Scientist: The target is the alpha-amylase inhibitor Paim-1 from Streptomyces olivaceoviridis: ASEPAPACVVMYESWRYTTAANNCADTVSVSVAYQDGATGPCATLPPGAVTTVGEGYLGEHGHPDHLALCPSS

The starting antibody Fv, numbered sequentially along each chain, is: VH: QVQLVQSGAEVKKPGSSVKVSCKASGYTFDDYAISWVRQAPGQGLEWIGGILPKYDRANYNAKFQGRVTITVDKSTTTAYMELSSLRSEDTAVYFCARDGDDSEPFGFAVWGQGTTVTVSS VL: DIQMTQSPSSLSASVGDRVTITCKASQSIDNLLAWYQQKPGKAPKFLIYAATNRASGVPDRFSGSGSGTDFTLTISSLQPEDFATYFCQQTDYDPDTFGQGTKLEIK

Colleague: Every structure and outcome here is a computed view of the interface, not a laboratory measurement.

Scientist: What happens with heavy F106I in CDR-H3 and light D96Y in CDR-L3?

Colleague: The variant ranks level with the start, which remains the incumbent, our best design so far. Heavy Ile106 rests against target Tyr17, whereas phenylalanine covers target Thr19 and Val50. Light Tyr96 gives up a salt bridge to target Arg16 but hydrogen-bonds to target Trp15. Heavy Asp102 now pairs with that arginine, which may compensate.

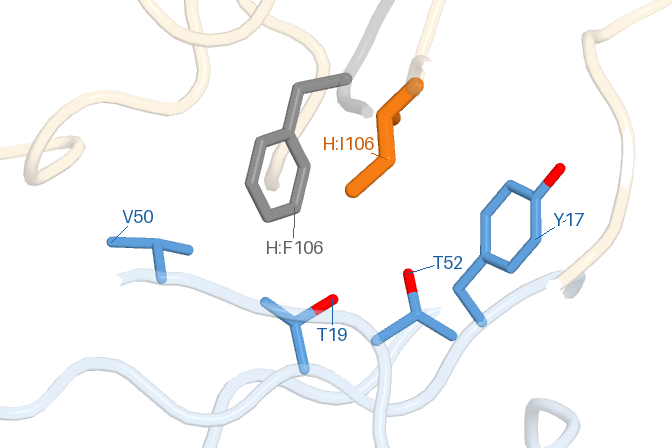
Heavy F106I near target Tyr17, Thr19 and Val50, with the old side chain gray, the new one orange and target residues blue. Only one of the repeated predictions is pictured each time, with dashes for its possible hydrogen bonds; a bond that most other predictions lack is treated as absent in the text.

Scientist: And light L32F, in CDR-L1?

Colleague: Predicted binding is about the same. The ring keeps leucine's contact with target Tyr12 and also reaches target Thr19 and Val50, but the wider coverage brings no clear benefit.

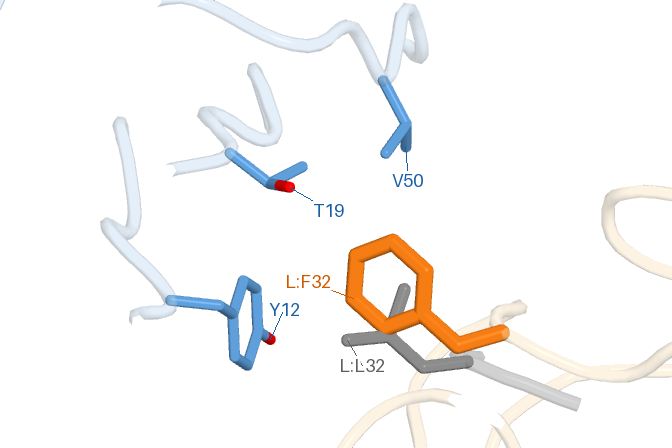
Light L32F with target Tyr12, Thr19 and Val50.

Scientist: How about heavy P105A in CDR-H3 with light D94N in CDR-L3?

Colleague: The predicted effect is neutral. Heavy Pro105 only grazes the target, so alanine has little direct contact to lose. Light Asn94 drops aspartate's hydrogen bond to target Tyr57, which appears dispensable here.

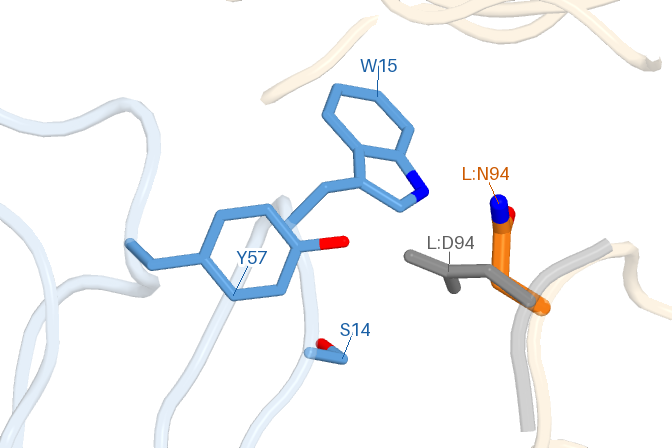
Light D94N beside target Ser14, Trp15 and Tyr57.

Scientist: What about heavy L52H in CDR-H2, plus heavy D99V and D102L in CDR-H3?

Colleague: That ranks far lower, and no reliable pose emerges. In the incumbent, heavy Leu52 nestles against target Trp15, Arg16 and Leu58, heavy Asp99 forms a salt bridge with that arginine, and heavy Asp102 makes little contact. Disturbing both nonpolar packing and charge pairing may be responsible, but this variant cannot apportion blame.

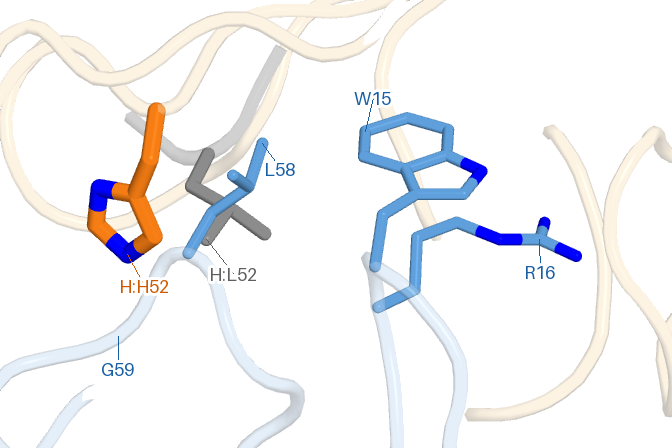
Heavy L52H among target Trp15, Arg16 and Leu58.

Scientist: What does heavy Y55A do in CDR-H2?

Colleague: It is expected to enhance affinity, and the variant becomes the incumbent. Alanine keeps the contact with target Gly59 but loses tyrosine's hydrogen bond to target Glu55 and its packing against target Glu55 and Glu60. Meanwhile, heavy Asp102 gains a main-chain hydrogen bond with target Thr52, and heavy Pro105 meets target Thr19. The benefit may therefore come indirectly, from how CDR-H3 settles.

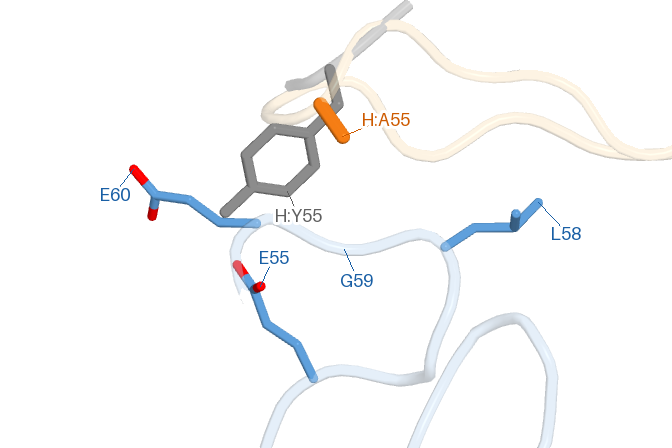
Heavy Y55A with target Glu55, Gly59 and Glu60.

Scientist: And heavy N59F, in the same loop?

Colleague: It gives a poorer predicted binder. Asparagine touches target Trp15 and Leu58, while phenylalanine keeps only the tryptophan. Heavy Arg57 also loses its hydrogen bond to the backbone of target Leu58, suggesting that the ring shifts the loop in this setting.

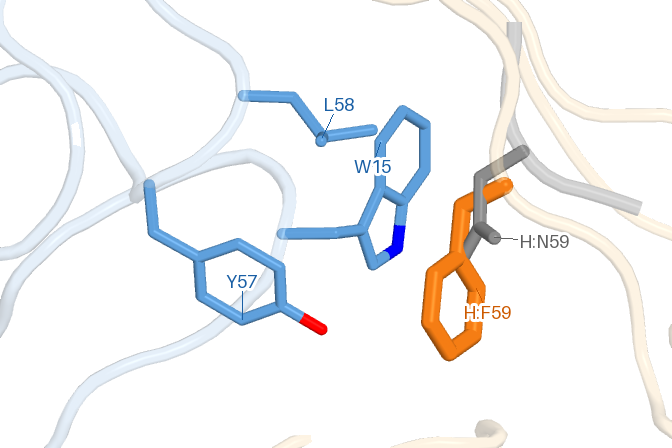
Heavy N59F near target Trp15, Tyr57 and Leu58.

Scientist: Suppose heavy D102P comes with light D30Y and L32I in CDR-L1?

Colleague: The rank hardly moves. Heavy Pro102 preserves the backbone hydrogen bonds to target Thr51 and Thr52. Both light replacements still lie against target Tyr12, though the hydrogen bond from light Asp30 disappears.

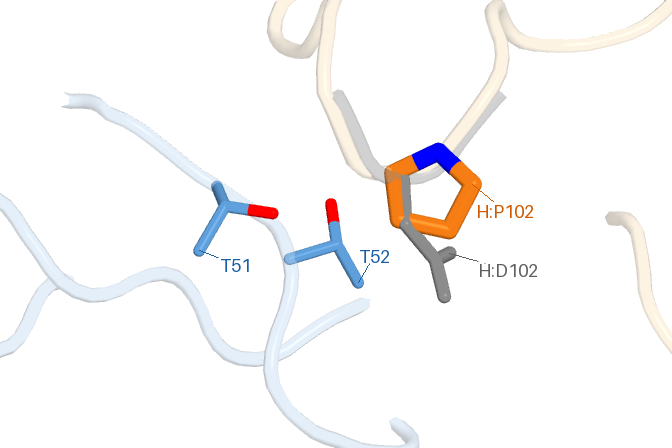
Heavy D102P alongside target Thr51 and Thr52.

Scientist: What of heavy I51L in CDR-H2 with heavy D102Q?

Colleague: No real change in affinity is expected. Heavy position 51 only brushes target Trp15 with either residue. Heavy Gln102 holds target Thr51 and Thr52 as aspartate does, so this strand contact seems to depend on the backbone more than on charge.

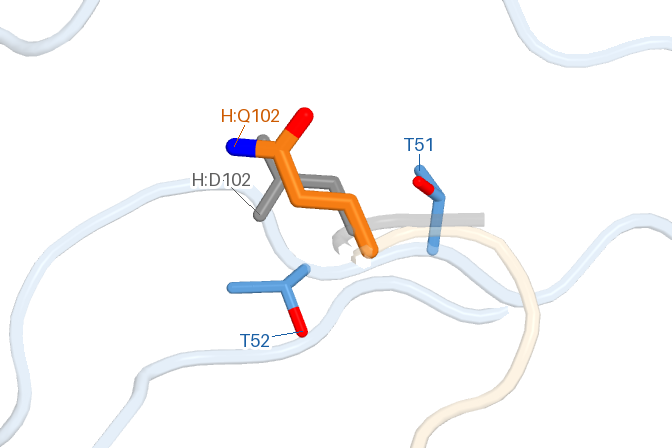
Heavy D102Q alongside target Thr51 and Thr52.

Scientist: How does heavy L52H fare alone?

Colleague: It is predicted to impair binding severely. Leucine's snug contact with target Trp15, Arg16 and Leu58 dwindles to a glancing touch on the first two, and neighboring CDR-H2 residues lose contacts with target Leu58 and Gly59. The flat, more polar histidine probably fits this largely nonpolar patch badly.

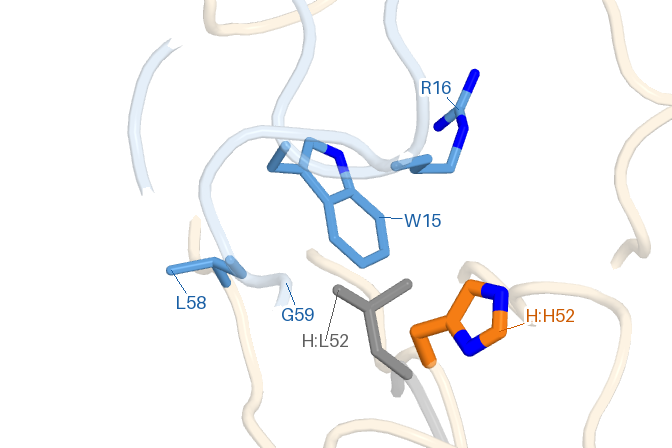
Heavy L52H with target Trp15, Arg16, Leu58 and Gly59.

Scientist: And heavy D102P with light I29V and L32V in CDR-L1?

Colleague: This variant ranks higher, and all three replacements enter the incumbent. Heavy Pro102 keeps the main-chain bond to target Thr52, light Val32 stays against target Tyr12, and light position 29 still makes no lasting contact. New hydrogen bonds join heavy Ser35 to target Arg16 and light Asn31 to target Tyr12. A stiffer CDR-H3 and smaller CDR-L1 side chains might improve the fit, but no single replacement can take the credit.

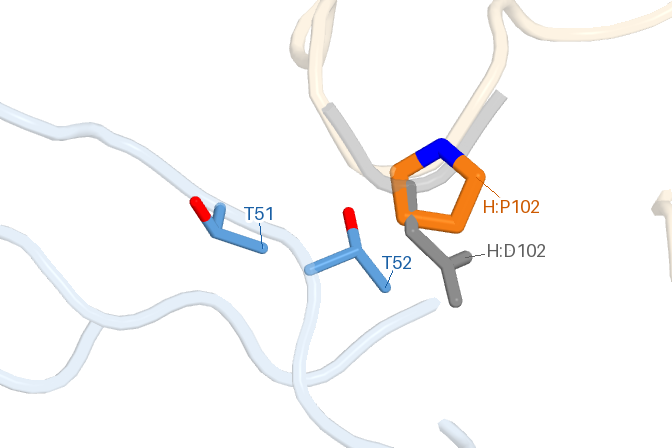
Heavy D102P next to target Thr51 and Thr52.

Scientist: What about heavy R57M and N59L in CDR-H2, with light N31F in CDR-L1?

Colleague: Predicted affinity holds steady. Heavy Met57 trades a hydrogen bond to the backbone of target Leu58 for packing, while heavy Leu59 retains only target Trp15. Light Phe31 swaps its predecessor's hydrogen bond for contact with target Tyr12, Ala21 and Val50. Nonpolar gains may offset polar losses.

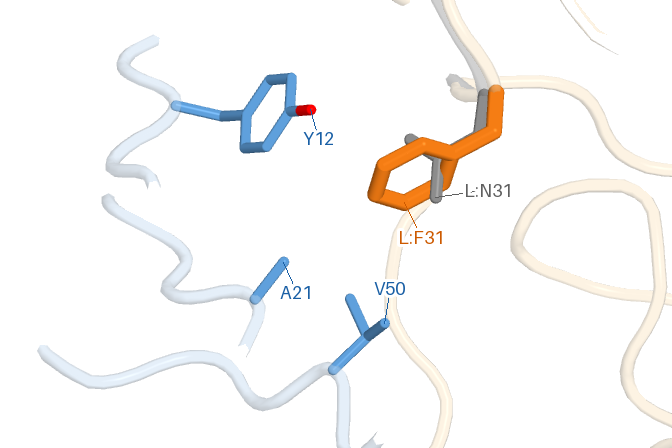
Light N31F with target Tyr12, Ala21 and Val50.

Scientist: How do heavy F106G and light N31S compare?

Colleague: Together they are expected to reduce affinity. Glycine removes the ring spanning target Tyr12, Thr19 and Val50, and light Ser31 touches that tyrosine without asparagine's hydrogen bond. Lost packing and a looser CDR-H3 are plausible causes, although the replacements are not separated.

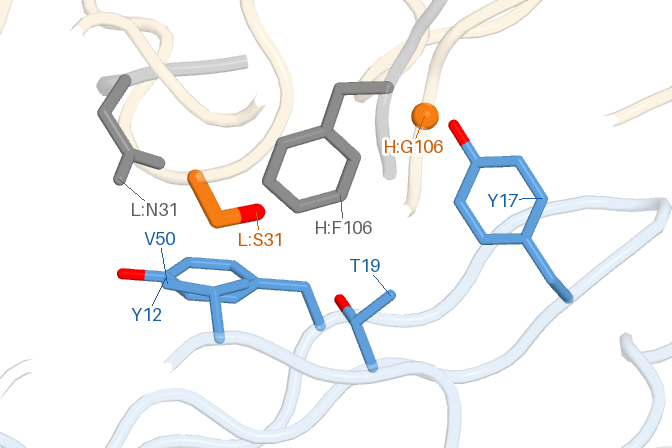
Heavy F106G and light N31S with target Tyr12, Tyr17, Thr19 and Val50.

Scientist: And light D30M?

Colleague: It ranks alongside the incumbent. Methionine stays against target Tyr12 without aspartate's hydrogen bond, suggesting that packing is enough here.

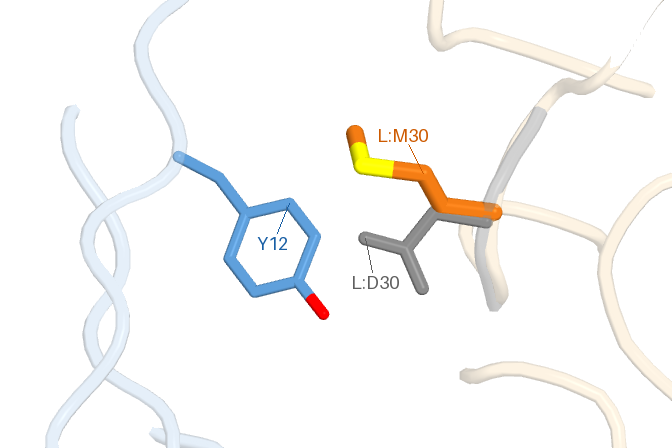
Light D30M beside target Tyr12.

Scientist: What follows from heavy G50Y in CDR-H2 and heavy F108D in CDR-H3?

Colleague: The predicted effect is strongly negative, and the pose is too uncertain to read. In the incumbent, heavy Gly50 skims target Trp15 and heavy Phe108 leans on target Arg16. Tyrosine may not fit in glycine's space, and aspartate may put charge where a ring is needed. Either or both could matter.

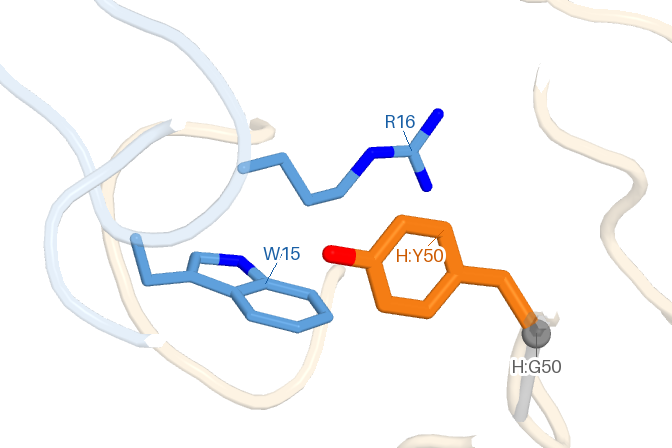
Heavy G50Y near target Trp15 and Arg16, with the old binder laid onto the new pose.

Scientist: What if heavy N59F accompanies light N31M and D96H?

Colleague: Predicted binding is essentially unchanged. This time heavy Phe59 keeps both target Trp15 and Leu58, so its effect seems to depend on context. Light Met31 exchanges a hydrogen bond for packing against target Tyr12 and Val50. Light His96 loses the salt bridge to target Arg16, perhaps offset by heavy Asp99 packing against that arginine.

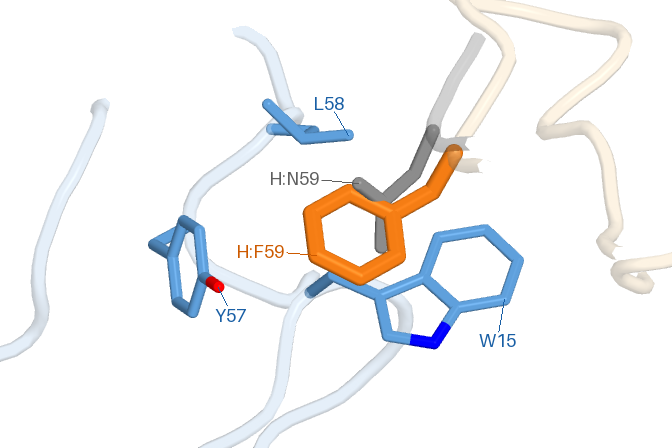
Heavy N59F with target Trp15, Tyr57 and Leu58.

Scientist: And light D30Y by itself?

Colleague: It is neither a better nor a poorer predicted binder. Like methionine, tyrosine maintains contact with target Tyr12 while giving up the hydrogen bond, and its ring offers no evident advantage.

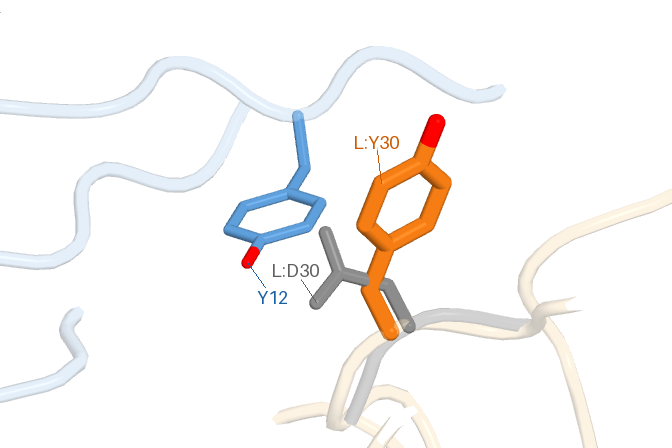
Light D30Y beside target Tyr12.

Scientist: What about heavy A55Y with light D30E?

Colleague: The pair is predicted to improve binding slightly, and both carry forward. Heavy Tyr55 regains its hydrogen bond to target Glu55 and its packing against target Glu55 and Glu60. Light Glu30 touches target Tyr12 without aspartate's hydrogen bond. Since removing this same tyrosine is favorable in the starting design, either the changed surroundings or the glutamate may explain the gain. The contacts don't settle it.

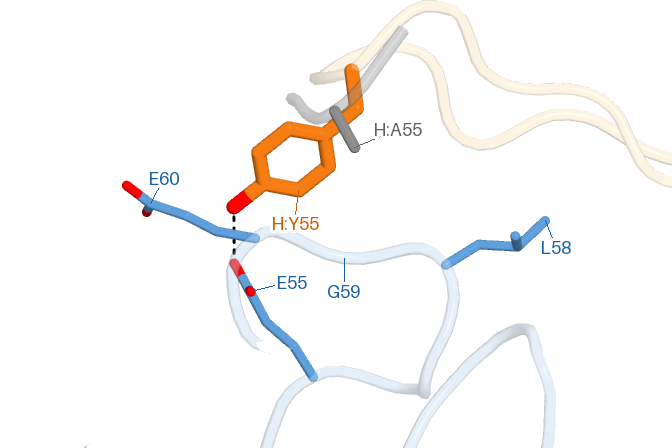
Heavy A55Y with target Glu55, Gly59 and Glu60.

Scientist: And heavy F106W with light V29I and, in CDR-L3, light D92L?

Colleague: The variant ranks about equal, so the incumbent stays. Heavy Trp106 keeps target Thr19 and Val50 but leaves target Tyr12 and Tyr17 for target Thr51 and Thr52. Light Leu92 newly reaches target Tyr12 and Thr19, while light Ile29 stays off the interface. The added packing may be balanced by losses, including the salt bridge from heavy Lys54 to target Glu55.

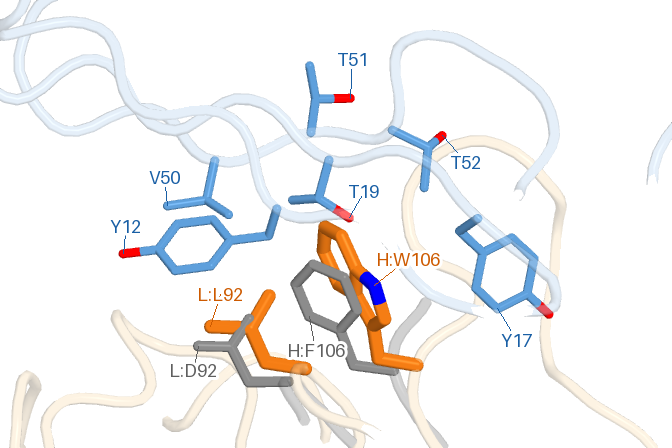
Heavy F106W and light D92L near target Tyr12, Thr19, Val50 and Thr52, with the old binder laid onto the new pose.

Scientist: Which design is best overall?

Colleague: The one carrying heavy D102P and light I29V, D30E and L32V, with heavy Tyr55 back in place. It ranks far higher than the start and has a confidently predicted interface: VH: QVQLVQSGAEVKKPGSSVKVSCKASGYTFDDYAISWVRQAPGQGLEWIGGILPKYDRANYNAKFQGRVTITVDKSTTTAYMELSSLRSEDTAVYFCARDGDPSEPFGFAVWGQGTTVTVSS VL: DIQMTQSPSSLSASVGDRVTITCKASQSVENVLAWYQQKPGKAPKFLIYAATNRASGVPDRFSGSGSGTDFTLTISSLQPEDFATYFCQQTDYDPDTFGQGTKLEIK

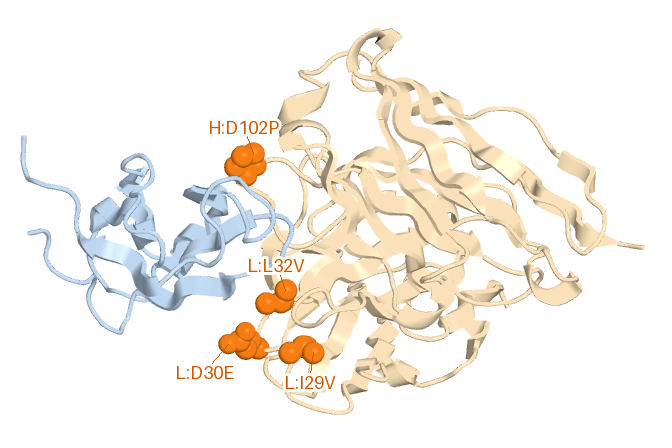
The whole final complex, with the target pale blue, the binder pale orange and side chains that differ from the start as orange spheres.

Scientist: So what does this target want from a binder?

Colleague: The predictions favor nonpolar packing around target Trp15, Arg16 and Leu58, most clearly from leucine at heavy 52. Heavy Asp99 and light Asp96 pair with that arginine, though the light-chain partner appears replaceable. Along the target's strands, they favor a substantial hydrophobic side chain at heavy 106 and a backbone contact from heavy 102 to target Thr52, which proline accommodates.

Around target Tyr12, light positions 30 to 32 accept varied side chains, with glutamate, asparagine and valine in the best design. Extra bulk there brings no clear gain. Choices at heavy 55 and 59 seem to depend on their surroundings.

The predictions argue against histidine at heavy 52. They also caution, from combined replacements only, against glycine at heavy 106, losing the acid at heavy 99, bulk at heavy 50 and charge at heavy 108.